The target was a beta-xylanase from Agaricomycetes.

Target sequence: MSSWFAFSFLLGNALTAWASPLARQLPTSPFETLRAAAAPRYFGAALGVPHLLNFTHDPLFDVTAVLQFNGATPENEMKWAYIEPERNQFNFTGGDIVAAFSAANDYVLRGHNLVWYQELAPWVETLTGEDLWNATVNHITTVMTHYKESFNIYAWDVVNEAFNDNGTYRENVWYTQLGPDYIPNAYAVARSVNTPSKLYINDYNTEGINNKSDALLAVVQSMKAHNLVDGVGFQCHFFVGELPPDLEQNFARFVAAGVEIAVTELDIRMNLPPSQADIEQQARDYATVVNACKAQGAACVGITTWGITDLYSWIPSTYPGEGYALLFDDNYVPHPAFNATIQALLA

Starting minibinder sequence: MTREEIMDMIFDLKERTQGLGEEERRELYAEFVERILEDEDDEEIFLELISEFIRRDRSDFYTELFAAYREVKEARYEGRRRRRRR

This is the structural model for those sequences.
């Protein structure tokens, strides 16, 4: 039964935590958290409302969120299909839950996202020309105004995933109906709402120097010249051992264009069952991402992982046979990558 | 406060709430949480302890205590939000 040492949780009621007096000498700096180690940058996680509200069955989601993180991105609840499921009928319930949780816990909140071809309400895809544009203006304006008045959004992902891997524009409904100017025009609309939020453009496969990141950089430079964009989000969905070798150099190119950057959706997946070699490589890869951000000084404002626990990660359903991608396992036990991340943040 | 002092307070609270009705427990939880929130270091220690306790022992007490923590944090935010609304 309990002594101070039995506080490592071999407890029943008869094992009360009576430690010897000598065992009560506690370290002065015992525990490092992601949020503390990252300061003054934020360290965030994607948060889903179903998990935030499932406290009676899984209390460790909220506990781990509050203990380890100080940034949030709604996993789904601010996407078009969730927020405007029918034209001009807005449902802010889910987004407001994430925003309230963030405000109560002094989180940096990222709004994600306003214009994206996935998770799009089907009625949008039936619109053409000016009608599509008017619906888009109404969506951006209404959503940003709601959060301007009620909560504090640090940054909005205004346009998400605008490019193909070869550097051409993705042929989504906005591109097809309106042409490539839909991008800067969306930022002009977002700017006109006049909120304190930073305006981000967010994408994947843009973390290294390639045709896609070159195309993104050109659009970012053009929009920055007209004061339309403030930041670039690098999703950082990686497979273990396959980080771009020029990650830091590419981040520096965007910072040189006059924008801030963030790592917005970090996870580093591997084949299951995990091998020791892959686990060790993942730890190095997480540290590499952290170091690439830190190399940009204050211009890299934060790092967000796409979830807290492997239990709820999108990876296993999206990439069958892969997983182990986040910093905490199904039981909220930190992976070796957690310690590597902490050490890189503190260095 | 030290980690051991906060741990002792949590165990004392557990003993004091045994056999009480829900409303009486919630009152004691709220008093404890308000005290912990007076100092950011104490809050951090509490979160470390409650995380470990819940992981190792899913008893209703630790879950209820953390639920009270969430309620107090939300109430403090709502108070700030109402004062800032214009």
């Amino acid at each position: 039964m309990s002594s101070w040492f039995a506080f490592s949780f071999l407890l029943g009621n008869a094992l009360t935590a009576w430690a010897s007096p000598l065992a009560r000498q506690l370290p002065t700096s015992p525990f490092e958290t992601l949020r503390a180690a990252a300061a003054p940058r934020y360290f965030g996680a994607a948060l889903g409302v179903p998990h935030l509200l499932n406290f009676t069955h899984d209390p460790l989601f909220d506990v781990t969120a509050v203990l380890q993180f100080n940034g949030a991105t709604p996993e789904n609840e601010m996407k078009w299909a969730y927020i405007e499921p029918e034209r001009n009928q807005f449902n802010f319930t889910g987004g407001d839950i994430v925003a309230a949780f963030s405000a109560a816990n002094d989180y940096v909140l990222r709004g994600h996202n306003l214009v994206w071809y996935q998770e799009l309400a089907p009625w949008v895809e039936t619109l053409t020309g000016e009608d599509l544009w008017n619906a888009t203006v109404n969506h951006i304006t209404t959503v940003m105004t709601h959060y301007k008045e009620s909560f504090n959004i640090y940054a909005w992902d205004v346009v998400n995933e605008a490019f193909n891997d070869n550097g051409t524009y993705r042929e989504n409904v906005w591109y097809t109906q309106l042409g490539p100017d839909y991008i800067p025009n969306a930022y002009a609309v977002a700017r006109s709402v006049n909120t304190p939020s930073k305006l981000y453009i967010n994408d994947y496969n843009t973390e290294g120097i390639n045709n896609k990141s070159d195309a993104l950089l050109a659009v970012v430079q053009s929009m920055k010249a007209h004061n339309l964009v403030d930041g670039v989000g690098f999703q950082c969905h990686f497979f273990v051992g396959e980080l771009p070798p020029d990650l830091e150099q590419n981040f520096a190119r965007f910072v040189a264009a006059g924008v801030e950057i963030a790592v917005t959706e970090l996870d580093i997946r591997m084949n299951l069952p995990p091998s020791q070699a892959d686990i060790e490589q993942q730890a190095r890869d997480y540290a590499t991402v952290v170091n690439a951000c830190k190399a940009q000084g204050a211009a890299c404002v934060g790092i967000t992982t796409w979830g807290i626990t492997d239990l709820y990660s999108w990876i296993p359903s999206t990439y069958p046979g892969e997983g182990y991608a986040l910093l905490f396992d199904d039981n909220y036990v930190p992976h070796p990558a957690f310690n590597a991340t902490i050490q890189a943040l503190l260095a | 406060m030290t980690r051991e002092e906060i741990m002792d307070m949590i165990f004392d609270l557990k003993e004091r709430t045994q056999g009480l009705g829900e409303e009486e427990r919630r009152e004691l939880y709220a008093e404890f949480v308000e005290r912990i929130l007076e100092d950011e270091d104490d809050e951090e220690i509490f979160l470390e302890l409650i995380s470990e306790f819940i992981r190792r022992d899913r008893s209703d007490f630790y879950t209820e205590l953390f639920a009270a923590y969430r309620e107090v944090k939300e109430a403090r935010y709502e108070g700030r939000r109402r004062r800032r609304r214009r």

Every structure and binding outcome described here was computed rather than measured.

Round 1 combined R56F in the binder's helix 3 with K73W in helix 4. R56 had no consistent partner, while K73 rested against target A104 and N105. Predicted affinity fell sharply, and the starting design remained the reference, the best design so far. The variant could not be placed reliably on the target, so no contacts explained the loss and neither substitution could be singled out.

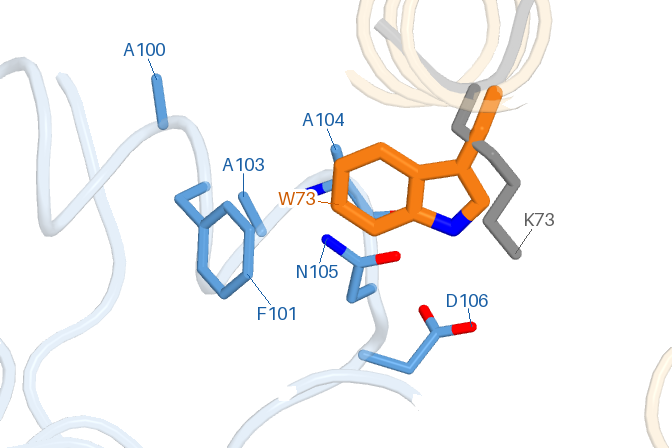
K73W is overlaid on the earlier pose near target A103, A104 and N105, with the old side chain gray, the new one orange and target residues blue. Each close-up shows one of several predicted models, with close polar atoms joined by dashes; only those that persist from model to model count as bonds in the text.

Round 2 paired R3W in helix 1 with E52V in helix 3. R3 lay against target L26, and E52 had no stable contact. Predicted binding was essentially unchanged, and neither substitution was kept. The binder shifted, bringing W3 to target P30 and V52 to target F9, perhaps merely trading one set of contacts for another.

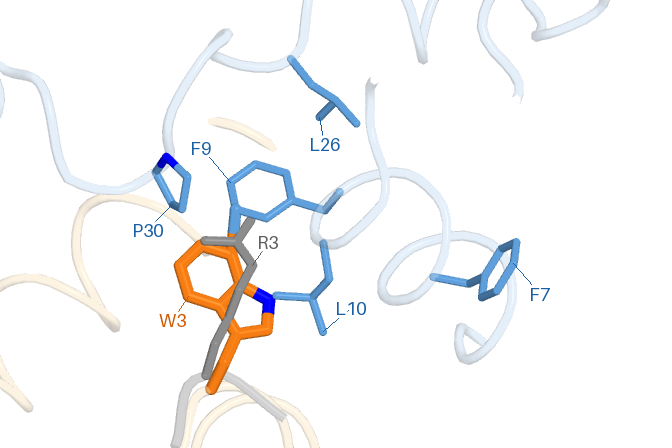
R3W is shown with target F9, L26 and P30.

Round 3 made E48Q in helix 3, where the glutamate leaned on target F31. This variant was predicted to bind more tightly and became the reference. Q48 retained the contact and added a hydrogen bond to the F31 backbone, while binder R3 reached target T28. A neutral amide, which can donate hydrogen bonds as well as accept them, probably suited this loop better than a carboxylate.

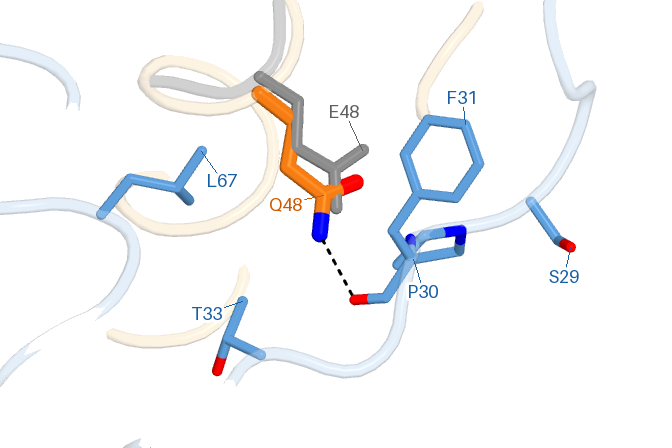
E48Q appears beside target P30, F31 and L67.

Round 4 tried R3S and R56N. In the new reference, R3 hydrogen-bonded to the target's P27 backbone and touched T28, while R56 met target W18 and A23. The pair was predicted to be tolerated, without benefit, and was dropped. In a shifted pose, S3 bonded to the T28 backbone and N56 only grazed target M1. The rearrangement may have compensated for the shorter side chains.

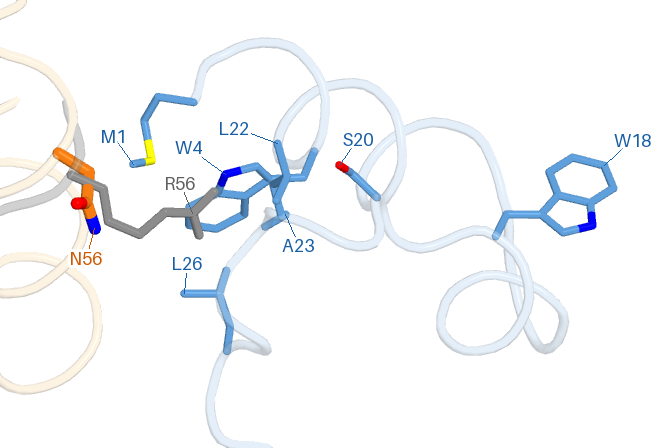
R56N is shown with target M1, W18 and A23.

Round 5 introduced D8I in helix 1 and E44D in helix 3. D8 had no regular partner, whereas E44 formed a salt bridge with target R35. Together they were predicted to diminish binding, so the reference stood. D44 preserved the bridge, I8 brushed target F7, and binder R3 lost its contact with target T28. A disturbance of helix 1 was plausible, although neither substitution was tested alone.

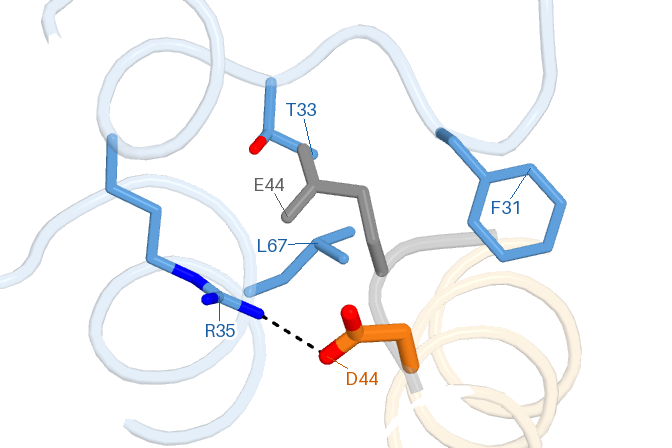
E44D appears with target F31, T33 and R35.

Round 6 brought S51Y in helix 3 together with T63I in helix 4. S51 only skimmed target L60, V63 and L67, as T63 did target F55 and P59. Predicted affinity rose, and both were carried forward. Y51 settled against target F31, V63 and L67 and hydrogen-bonded to the Y332 backbone. I63 pressed against P59, and binder R58 gained a hydrogen bond to the target's H57 backbone. Better filling of a hydrophobic surface was the likely reason, with the share of each substitution unknown.

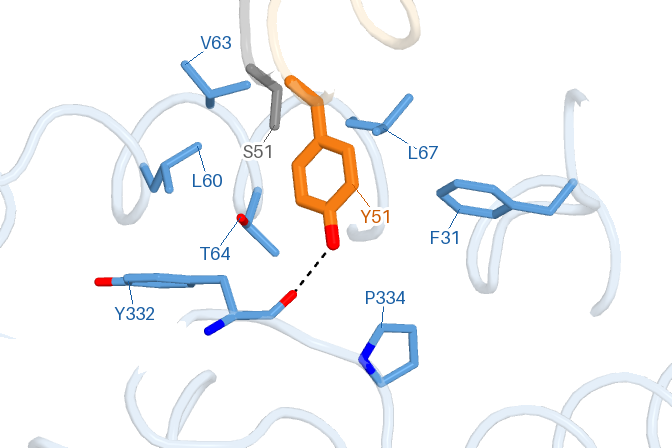
S51Y is shown among target F31, V63, L67 and Y332.

Round 7 tested R82Q, at a helix 4 position without lasting target contact. Predicted affinity held level, and the reference was retained. Q82 likewise found no partner, which probably explained the indifference, although binder Y77 gained a hydrogen bond to the backbone of target S150.

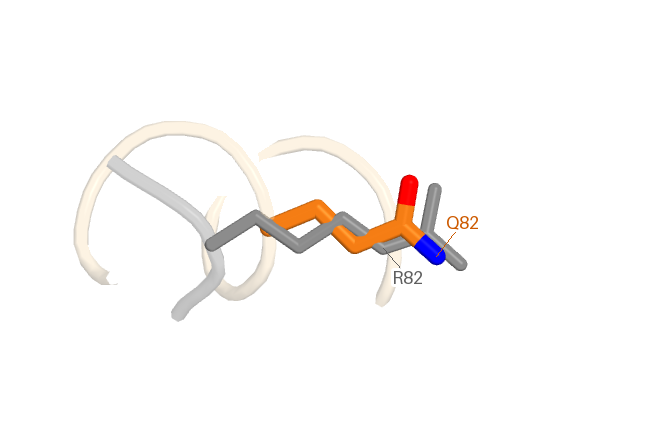
R82Q is shown with no target residue near enough to draw.

Round 8 applied R3W alone, replacing an arginine that bonded to the target's P27 backbone and touched T28. It was predicted to boost binding and entered the reference. W3 kept the hydrogen bond and stretched along P27, T28, S29 and P30. Elsewhere, binder E52 met target F31, and binder R56 bonded to the target's Q25 backbone. The broad ring probably suited the nonpolar proline surfaces. In round 2, either E52V or the earlier background may have masked this benefit.

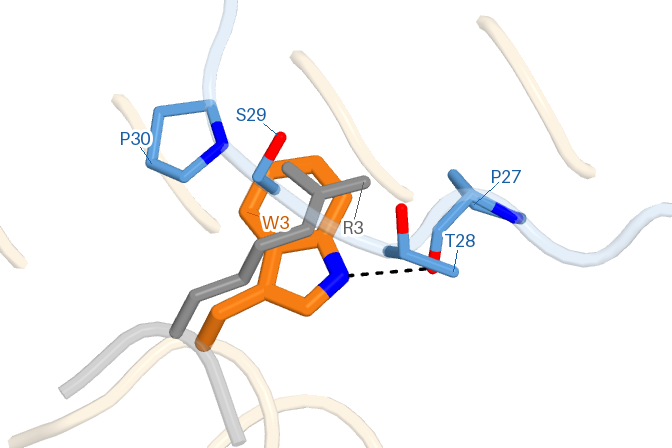
R3W appears alongside target P27, T28, S29 and P30.

Round 9 made E15L in helix 1, where the glutamate had only a glancing contact with target G12. The variant was predicted to bind about as well as the reference and was set aside. L15 made no persistent contact, so its hydrophobic side chain apparently had little to bury itself against.

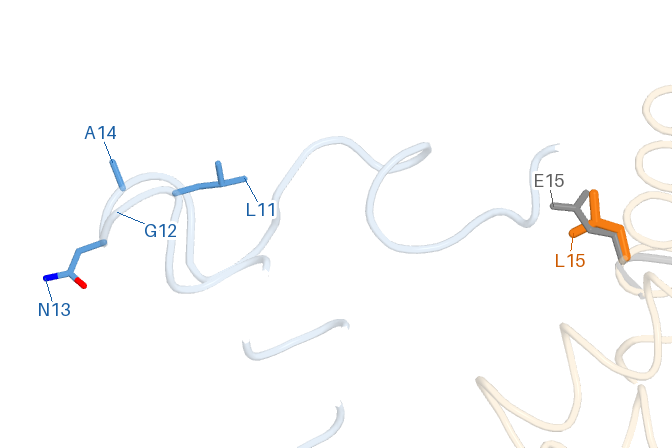
E15L is shown near target L11, G12 and N13.

Round 10 changed helix 3 with E44H and I50L. In this reference E44 lightly touched target F31, T33 and L67, and I50 sat against target V63. No clear change in binding was predicted, and neither was adopted. H44 just reached L67, while both L50 and binder Y51 lost hold of V63. The contacts did not explain why these losses carried no evident cost.

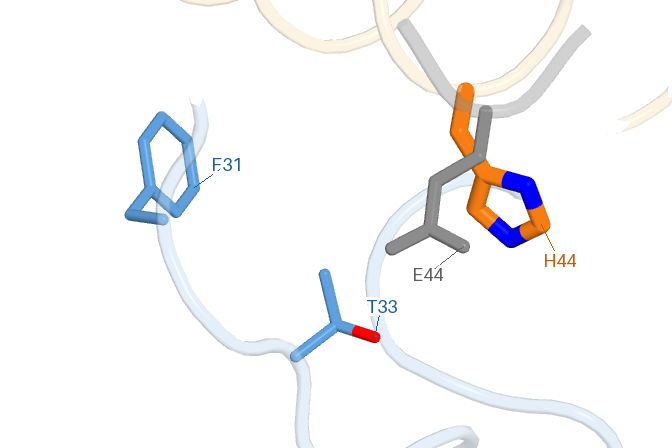
E44H appears with target F31 and T33.

Round 11 combined F53L in helix 3 with R70L, Y77W and R82Q in helix 4. F53 grazed target L26 and P27, R70 touched target F55 and formed a salt bridge with D62, Y77 lay on target A103 and A104, and R82 had no partner. The set was predicted to be advantageous and became the reference.

L53 nestled against target L22 and L26, L70 kept F55 without the salt bridge, and W77 extended its position's reach to target A100 and F151. Binder M7 and F11 gained contacts with target L26 and A23, respectively, and binder E44 bridged to target R35 again. Wider hydrophobic contact was the likely cause. No substitution could be credited individually, though round 7 suggested that R82Q contributed little.

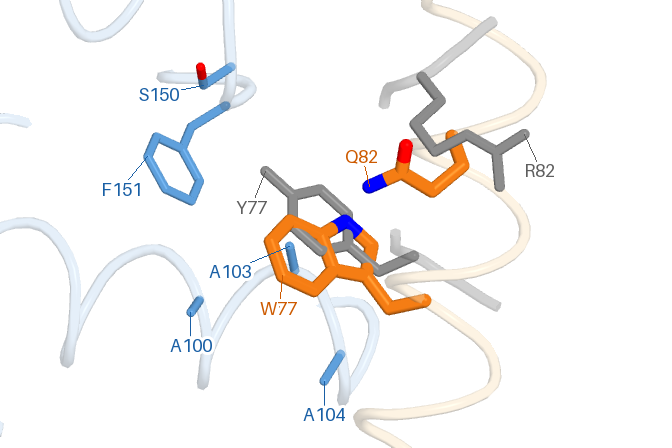
Y77W and R82Q are shown with target A100, A103, A104 and F151.

Round 12 placed L47Y in helix 3 and E74W in helix 4. L47 rested on target V66 and L67, while E74 scarcely reached target A104. The variant was predicted to bind far more weakly and was discarded. Y47 kept the same partners and W74 covered target A100 and A104, but binder W77 lost A100 and binder K73 lost target N105. W74 may have displaced its neighbors, or Y47 may have been too bulky for its site.

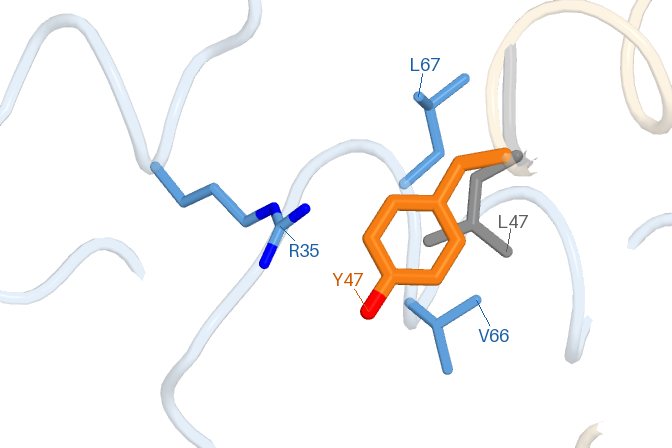
L47Y appears beside target R35, V66 and L67.

Round 13 examined W3I, replacing the tryptophan that lined target P27 through P30 and bonded to the P27 backbone. Predicted affinity stayed about the same, and W3 remained. I3 covered the same stretch without the hydrogen bond, and binder I45 gained target P30. Binder E44, E52 and R56 lost their respective salt bridge to R35, contact with F31 and hydrogen bond to Q25. Nonpolar coverage of the loop seemed to matter more than the bond to P27.

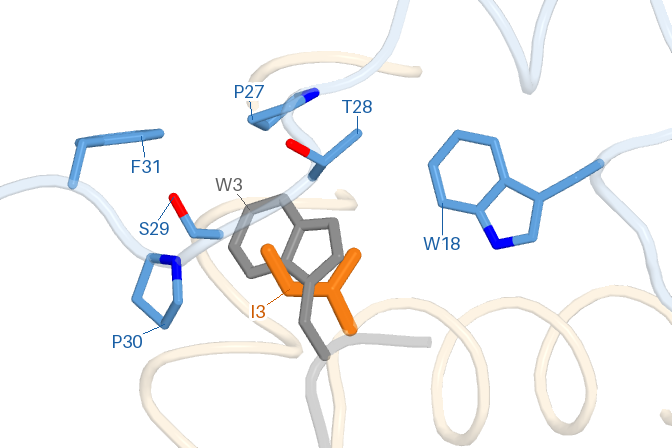
W3I is shown along target P27 through F31.

Round 14 coupled W3Y with M9L, also in helix 1. W3 lay along the same target loop, and M9 had no dependable contact. The substitutions were predicted to be neutral for binding and were not retained. Y3 spanned P27 through P30 without the backbone bond, L9 stayed unengaged, and binder E52 lost target F31. A smaller ring apparently covered the loop adequately.

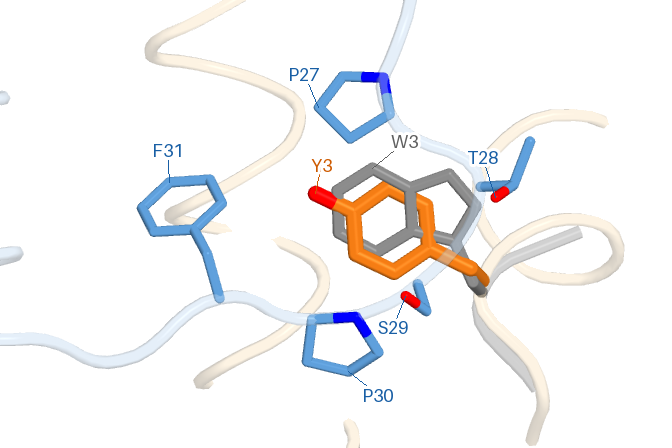
W3Y appears with target P27, T28, S29 and P30.

Round 15 joined W3Y to E44D, altering the binder's contact with target P27 through P30 and its salt bridge to target R35. Predicted binding hardly moved, leaving the reference in place. Y3 held the loop, this time with the P27 hydrogen bond, and D44 maintained the bridge, which probably accounted for the tolerance. This hinted that D8I was the liability in round 5, although the backgrounds differed.

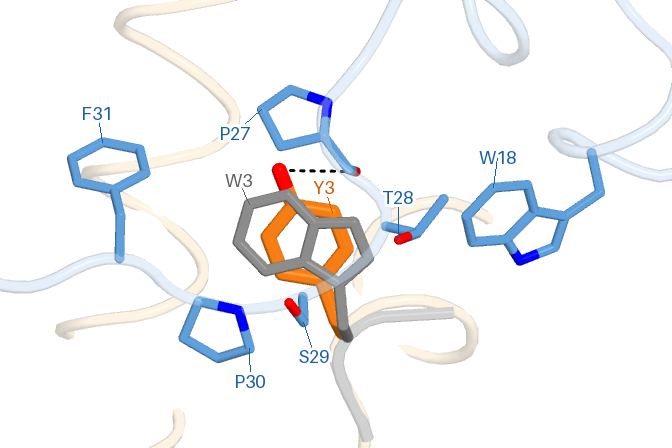
W3Y is shown with target W18 and P27 through F31.

The best design overall came from round 11 and carried R3W, E48Q, S51Y, F53L, T63I, R70L, Y77W and R82Q. It was predicted to bind far better than the start, with a confidently modelled interface.

Final sequence: MTWEEIMDMIFDLKERTQGLGEEERRELYAEFVERILEDEDDEEIFLQLIYELIRRDRSDFYIELFAAYLEVKEARWEGRRQRRRR

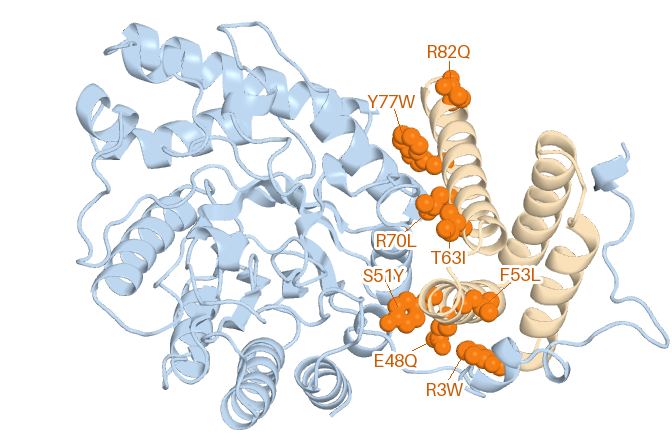
The whole final complex shows the target in pale blue and the binder in pale orange, with side chains that differ from the start as orange spheres.

Overall, the predictions favored hydrophobic coverage supported by hydrogen bonds to the target's backbone. The clearest evidence, from single substitutions, supported a neutral amide at binder position 48 beside target F31, and a sizeable, largely nonpolar residue at position 3 along target P27 through P30, where W, I and Y performed alike. Combined substitutions supported Y51 against target F31, V63 and L67, aliphatic residues at 53 against target L22 and L26 and at 63 and 70 around target F55, and W77 across target A100, A103, A104 and F151. Binder L47, I54, F66 and K73 were part of both the starting and final interfaces, though none was varied alone.

The predictions gave little reason to insist on salt bridges to target R35 or D62, or to alter binder positions 9, 15 and 82. They disfavored D8I with E44D and, most strongly, R56F with K73W and L47Y with E74W. Larger rings thus appeared useful where they extended contact, as at 3, 51 and 77, but were best avoided where they risked crowding existing contacts, as at 47, 73 and 74.